Scientist: Which surface of the target, acylphosphatase, does this nanobody cover?

Colleague: Mainly one face of a helix and the edge of a neighbouring strand. All structures and outcomes here are computed, not measured.

Scientist: The target sequence is: MSDRIRAHVYVSGRVQGVYYRANTRDTARERDIDGWVRNLDDGRVEAVFEGPREAVESMVGWCHTGSPKARVESVDAAYDDPEGVDGFEIRR

The starting nanobody is: QLQLVESGGGLVQAGGSMRLSCAASGSIINDYDGWHRQAPGKQRELVAAIYKGFIYYDDSVKGRFTISRDNTKNTVYLQMNSLKVEDTAVYYCARASVIGTSRTYWGQGTQVTVSS

Computed backbone of the complex, before any changes:
């Protein structure tokens, strides 16, 4: 299948210390999306999603809501060819 | 300029039904839409979201609420059935593009009050 894509995402707002990464991991795994999520030192969250186009696009949409306590101000998403990430993990 | 306008809120007795609408200018082809609510003294919570074939419901509303989209009217709906006093909140619609850099656009909110 050649419909797989990669999204590289930066999330700004009140997105750290609100269980954003854990909720991202759980949601991605439920949707069979590969990738990772991590906190950045500047207060943003960075994520990568790989999988079918519409599932990845929906996951980028989810990033705008995030976890229940998150207050997302913006999401920056760029799309590329997959790099072959397997599984979904929280990274450092 | 994207603007979101909620309508349909008001007062309803427990067990009743209400339909909220969120009308927007602009395209919704690659838009992610959600309904959120905030009760007094509580944090805002996601109620339902829709993107193409993907639909999410909070457990507290599953089986009672239905989110839908009418692309020809550029409108998203939240049908709320079997309403409970606990559903009392200000309801907000939100929309975001899944392409490029985008902010989340929020409506002004509409009050839903469920009386016993």

Numbering runs sequentially along each chain, with no antibody scheme. In the binder's CDR2 loop, F54 rests on target E54, A55 and S58, while I99 in CDR3 grazes target Y79. How do you rate F54Y+I99T?

Colleague: Beneficial, the predictions say, so this becomes the parent sequence, which later designs build on. Y54 keeps those contacts, and T99 brushes target A77 and Y79. Added hydroxyls may suit this polar surface, but neither swap can be credited alone.

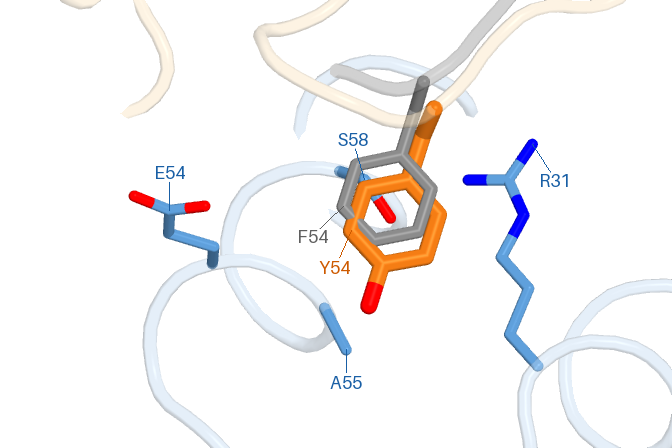
F54Y beside target R31, E54, A55 and S58, with the old side chain gray, the new one orange and target residues blue. Each close-up shows one of several predicted models, with close polar atoms joined by dashes; the text follows the consensus of the predictions, so the two can differ.

Scientist: Binder S102 in CDR3 hydrogen-bonds to target H64 and, backbone to backbone, to V75. Does S102N damage binding?

Colleague: It does; predicted binding suffers badly. No reliable pose emerges, perhaps because asparagine is too large here.

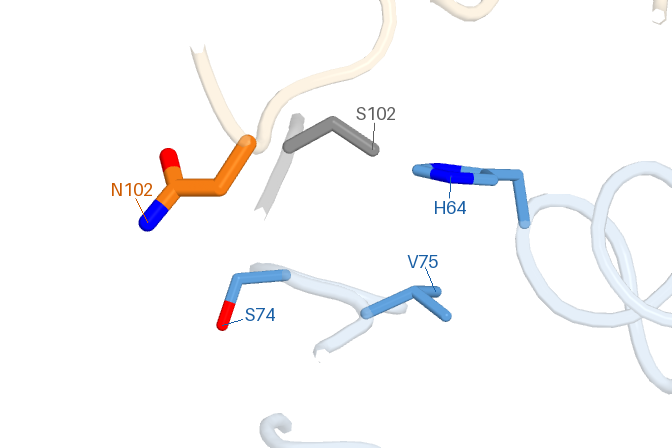
S102N overlaid on the parent pose, near target H64, S74 and V75.

Scientist: Imagine only S102A at that serine. How would affinity compare?

Colleague: Lower than the parent sequence's, as modelled. The backbone bond to target V75 survives and binder H36 gains contact with target T65, but losing the hydroxyl's bond to H64 probably costs more.

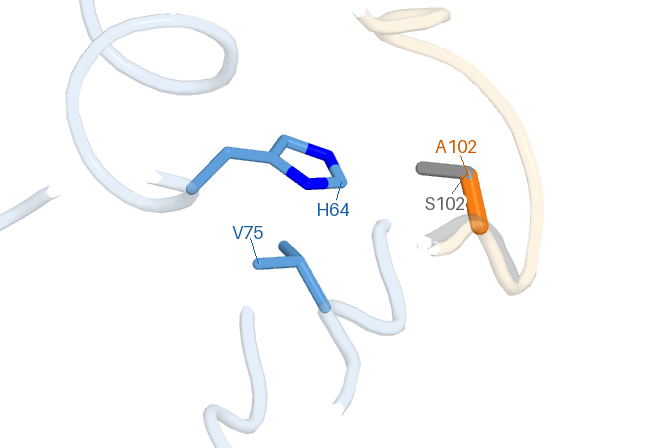
S102A with target H64 and V75.

Scientist: Does S102G leave binding intact?

Colleague: No, it severely impairs predicted binding. Again only the backbone bond remains at this position, and glycine's flexibility may also loosen the loop.

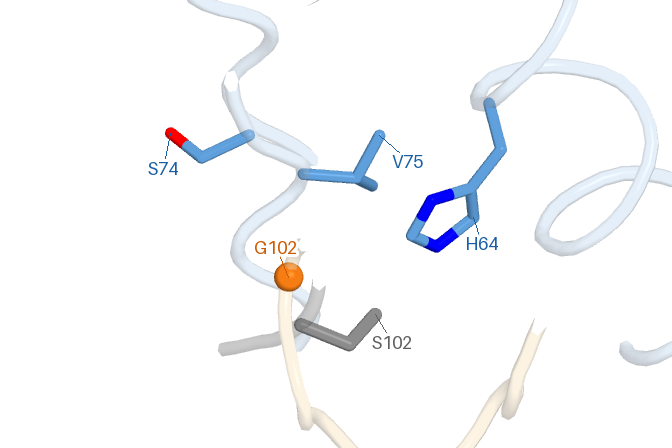
S102G with target H64, S74 and V75.

Scientist: Binder Y32 in CDR1 lies against target G61 and W62. Is the Y32R design a weaker or stronger partner?

Colleague: Stronger, by prediction, and it becomes the parent sequence. Arginine keeps both contacts and adds a hydrogen bond to target T65, the likely source of the gain.

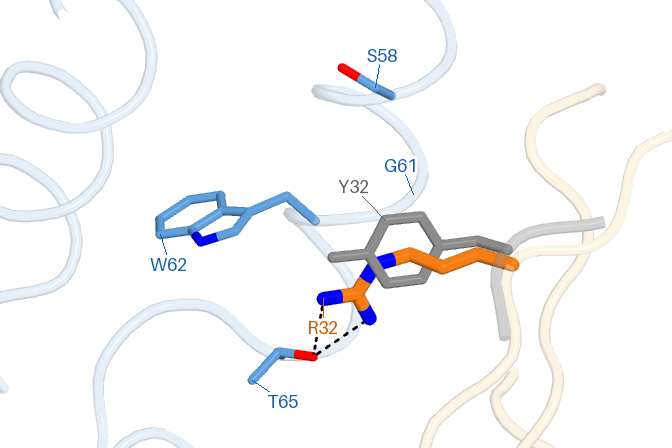
Y32R with target S58, G61, W62 and T65.

Scientist: Binder Y54 now touches target R31 as well as E54, A55 and S58, and binder T101 hydrogen-bonds to target D76. Rate Y54D+T101H.

Colleague: Very harmful, the predictions suggest. H101 still bonds to D76, but D54 keeps only S58, with a hydrogen bond, and binder K52 loses a salt bridge to target E54. Trading a ring for negative charge near that glutamate may hurt, though either swap could contribute.

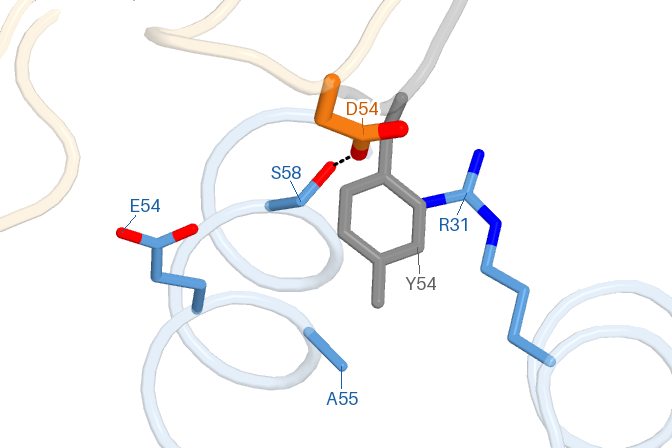
Y54D with target R31, E54, A55 and S58.

Scientist: Binder R32 contacts target G61, W62 and T65. Assess whether R32K damages binding.

Colleague: It does; computed binding drops sharply, with no dependable pose. Positive charge alone seems insufficient without arginine's reach and flat hydrogen-bonding tip.

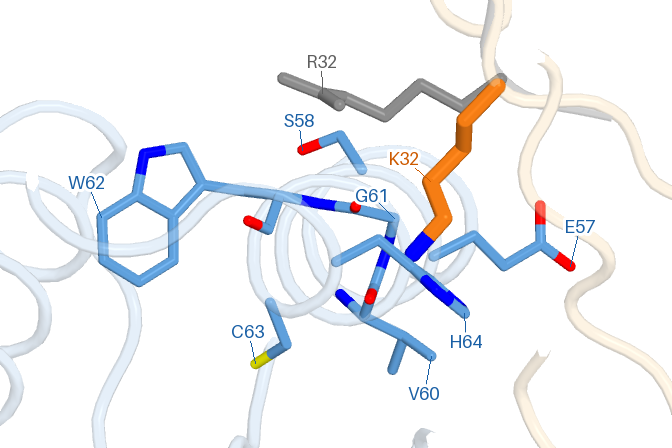
R32K overlaid on the parent pose, near target G61, W62 and H64.

Scientist: Binder Y51 in CDR2 hydrogen-bonds to target E57 and leans on E57 and S58. Binder R103 skims target H64, E73 and S74. How would affinity compare with Y51S+R103K?

Colleague: Far lower, as predicted, and the binder's placement is uncertain. Serine probably cannot span tyrosine's distance to the helix, but the two swaps' effects aren't separable.

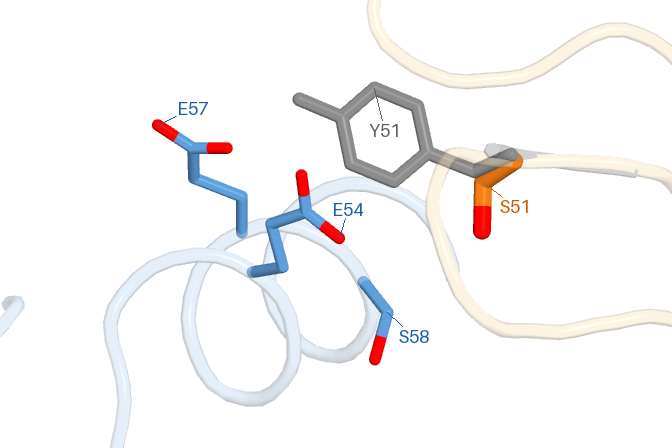
Y51S overlaid on the parent pose, near target E54, E57 and S58.

Scientist: Does Y51R alone leave binding intact?

Colleague: No, modelled binding is greatly impaired, with no convincing pose. Despite the acidic target residues nearby, a positive charge apparently cannot replace the ring and hydroxyl.

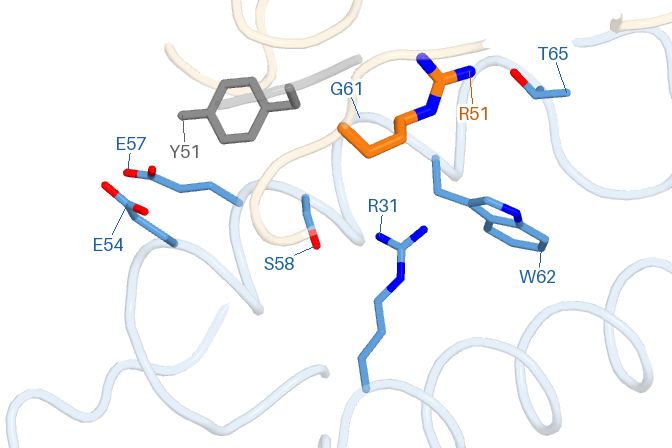
Y51R overlaid on the parent pose, near target E54, E57 and S58.

Scientist: Binder G100 in CDR3 shares a backbone hydrogen bond with target A77. Is G100N weaker or stronger?

Colleague: Much weaker, the prediction indicates, and no pose is trustworthy. The loop may need a backbone shape that only glycine adopts easily.

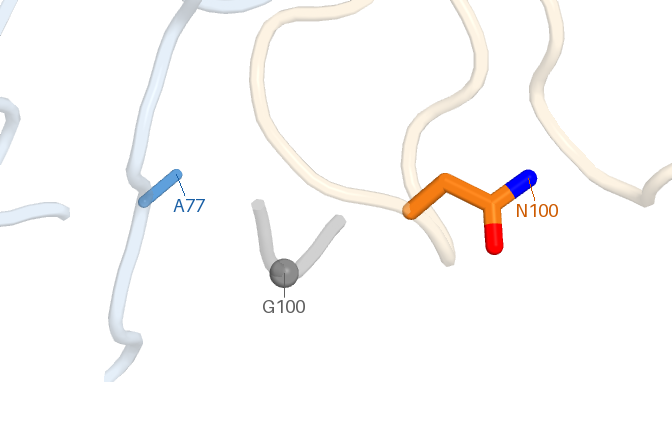
G100N overlaid on the parent pose, near target A77.

Scientist: Given binder R103's light contact with target H64, E73 and S74, how do you rate R103F?

Colleague: Very harmful to predicted binding, leaving the pose unresolved. Such faint contacts don't explain that, although attraction to the acidic E73 might matter.

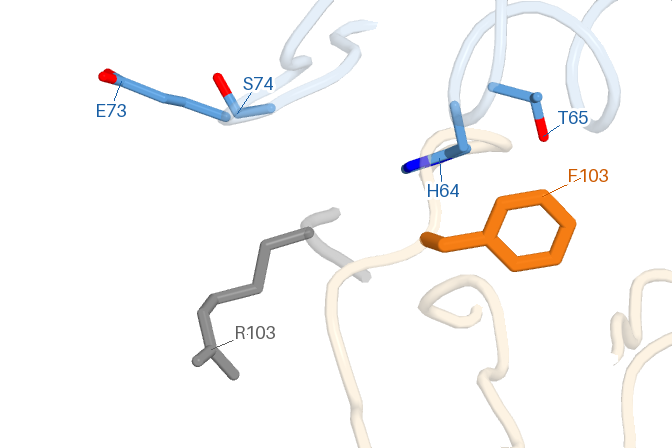
R103F overlaid on the parent pose, near target H64, T65, E73 and S74.

Scientist: Back at the glycine paired with target A77, does G100R damage binding?

Colleague: It does; expected binding suffers heavily, and no clear arrangement emerges. Like asparagine, arginine may distort the loop.

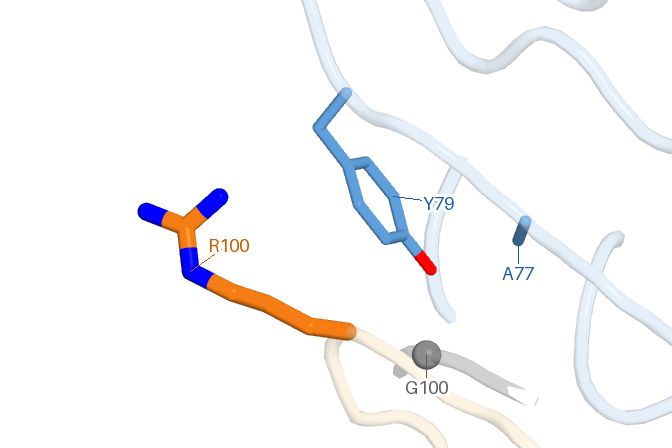
G100R with target A77 and Y79.

Scientist: Imagine only T101R, replacing the threonine bonded to target D76. How would affinity compare?

Colleague: Much lower in the prediction. R101 finds no lasting contact, and binder Y54 loses touch with target R31. Arginine may be too long to engage D76, despite their opposite charges.

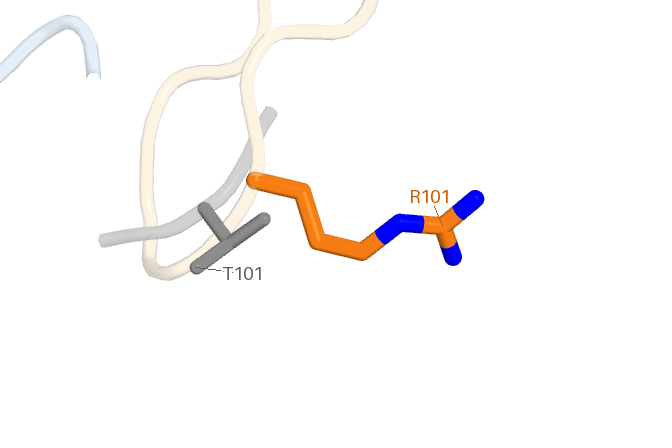
T101R with the old binder overlaid on the new pose and no target residue close enough to draw.

Scientist: Does Y54A, removing the ring over target R31, E54, A55 and S58, leave binding intact?

Colleague: No, predicted binding falls steeply, without a credible pose. This single swap suggests that the ring's broad contact matters in itself.

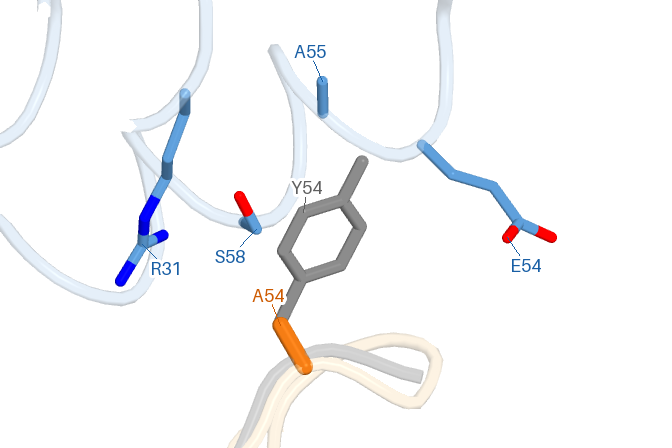
Y54A overlaid on the parent pose, near target R31, E54, A55 and S58.

Scientist: Y51W changes the ring lying on target E57 and S58. Weaker or stronger?

Colleague: Far weaker, as computed, with no reliable placement. Tryptophan is bulkier and lacks the hydroxyl, so this site seems to need tyrosine's particular shape and bonding.

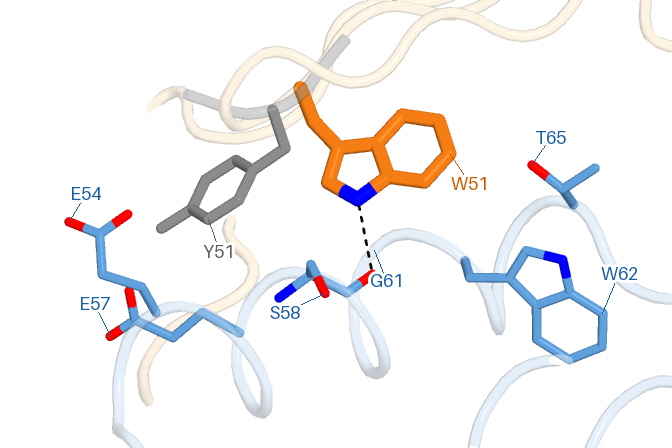
Y51W with target E57, S58, G61 and W62.

Scientist: Binder R32 meets target G61, W62 and T65, and binder T101 bonds to target D76. Rate R32V+T101S.

Colleague: Strongly harmful, by prediction. S101 keeps its bond and binder Y56 gains contact with W62, but V32 reaches only G61. The shorter reach at 32 is a plausible cause, though this design doesn't isolate it.

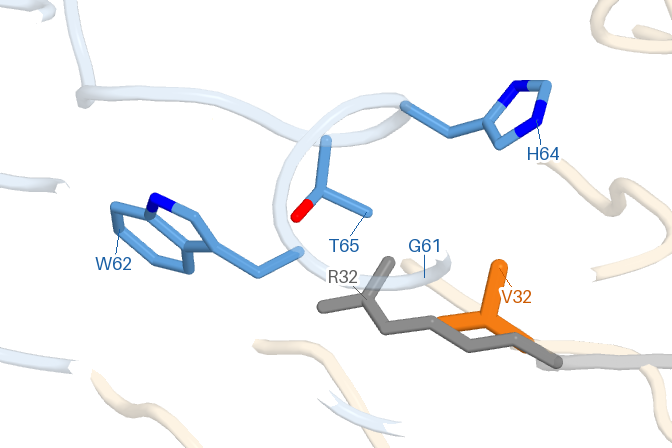
R32V with target G61, W62, H64 and T65.

Scientist: Assess whether G100I, again opposite target A77, damages binding.

Colleague: It does; modelled binding is far worse and the pose uncertain. Branched isoleucine restricts the backbone, which fits the apparent need for glycine.

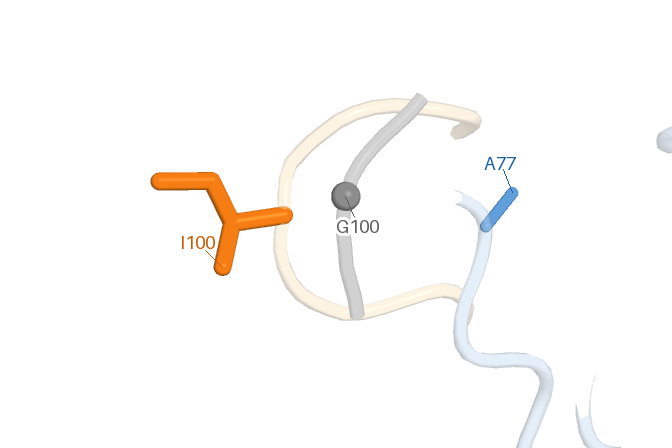
G100I overlaid on the parent pose, near target A77.

Scientist: Suppose the only swap is S102L, at the serine bonded to target H64 and V75. How would affinity compare?

Colleague: Far lower predicted affinity, with no settled pose. Leucine has no hydroxyl and probably crowds the site. Serine seems to work by being both small and able to hydrogen-bond.

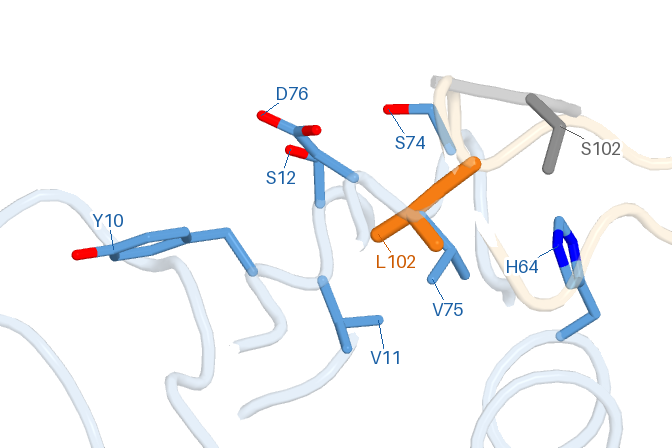
S102L overlaid on the parent pose, near target H64, S74, V75 and D76.

Scientist: Binder Y56 in CDR2 has no consistent target contact in the parent sequence. Does Y56D leave binding intact?

Colleague: Yes, and it greatly improves predicted binding, so the swap is kept. D56 forms a salt bridge with target R31, and binder Q43 gains contact with target R71. The likely benefit is that an idle ring gives way to a complementary charge.

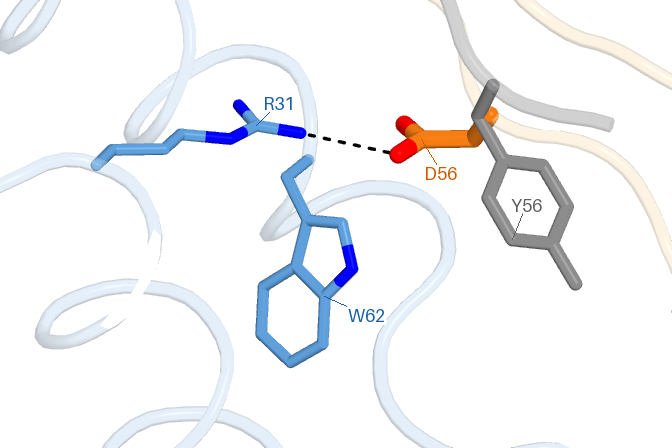
Y56D with target R31 and W62.

Scientist: Which design ranks highest overall?

Colleague: The one carrying Y32R+F54Y+Y56D+I99T. It ranks far above the start, with a confidently predicted interface. Its sequence is: QLQLVESGGGLVQAGGSMRLSCAASGSIINDRDGWHRQAPGKQRELVAAIYKGYIDYDDSVKGRFTISRDNTKNTVYLQMNSLKVEDTAVYYCARASVTGTSRTYWGQGTQVTVSS

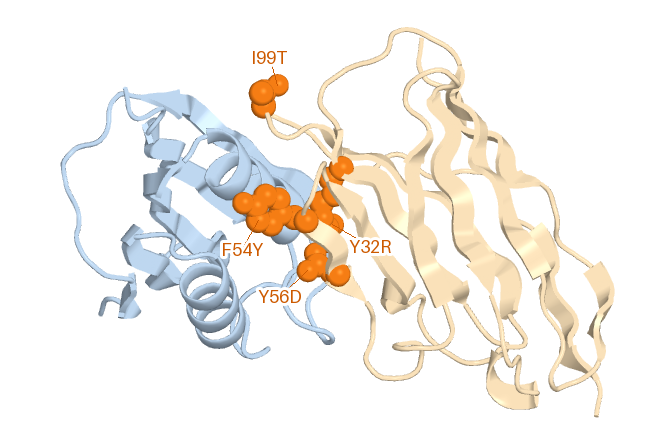
The whole final complex, with the target pale blue, the binder pale orange and side chains that differ from the start as orange spheres.

Scientist: So what does this target want from a binder?

Colleague: On the helical face, the predictions favor arginine at binder position 32, reaching target T65, and tyrosine at 51, bonding to target E57. They favor an aromatic ring at binder 54, and aspartate at 56 to pair with target R31. Binder K52 adds salt bridges to target E54 and E57, though no swap tests it.

Along the strand, the backbone of binder V98, G100 and S102 bonds to target Y79, A77 and V75. There the predictions favor glycine at 100, a short hydrogen-bonding residue such as threonine at 101 for target D76, serine at 102 for target H64, and keeping arginine at 103.

They argue against adding a side chain at binder 100, enlarging 102 or removing its hydroxyl, shortening 32, and losing the rings at 51 and 54. Even lookalikes, lysine at 32 or tryptophan at 51, fare poorly. So does arginine beside the target's acids at binder 51 or 101: opposite charge seems to help only where the side chain also fits.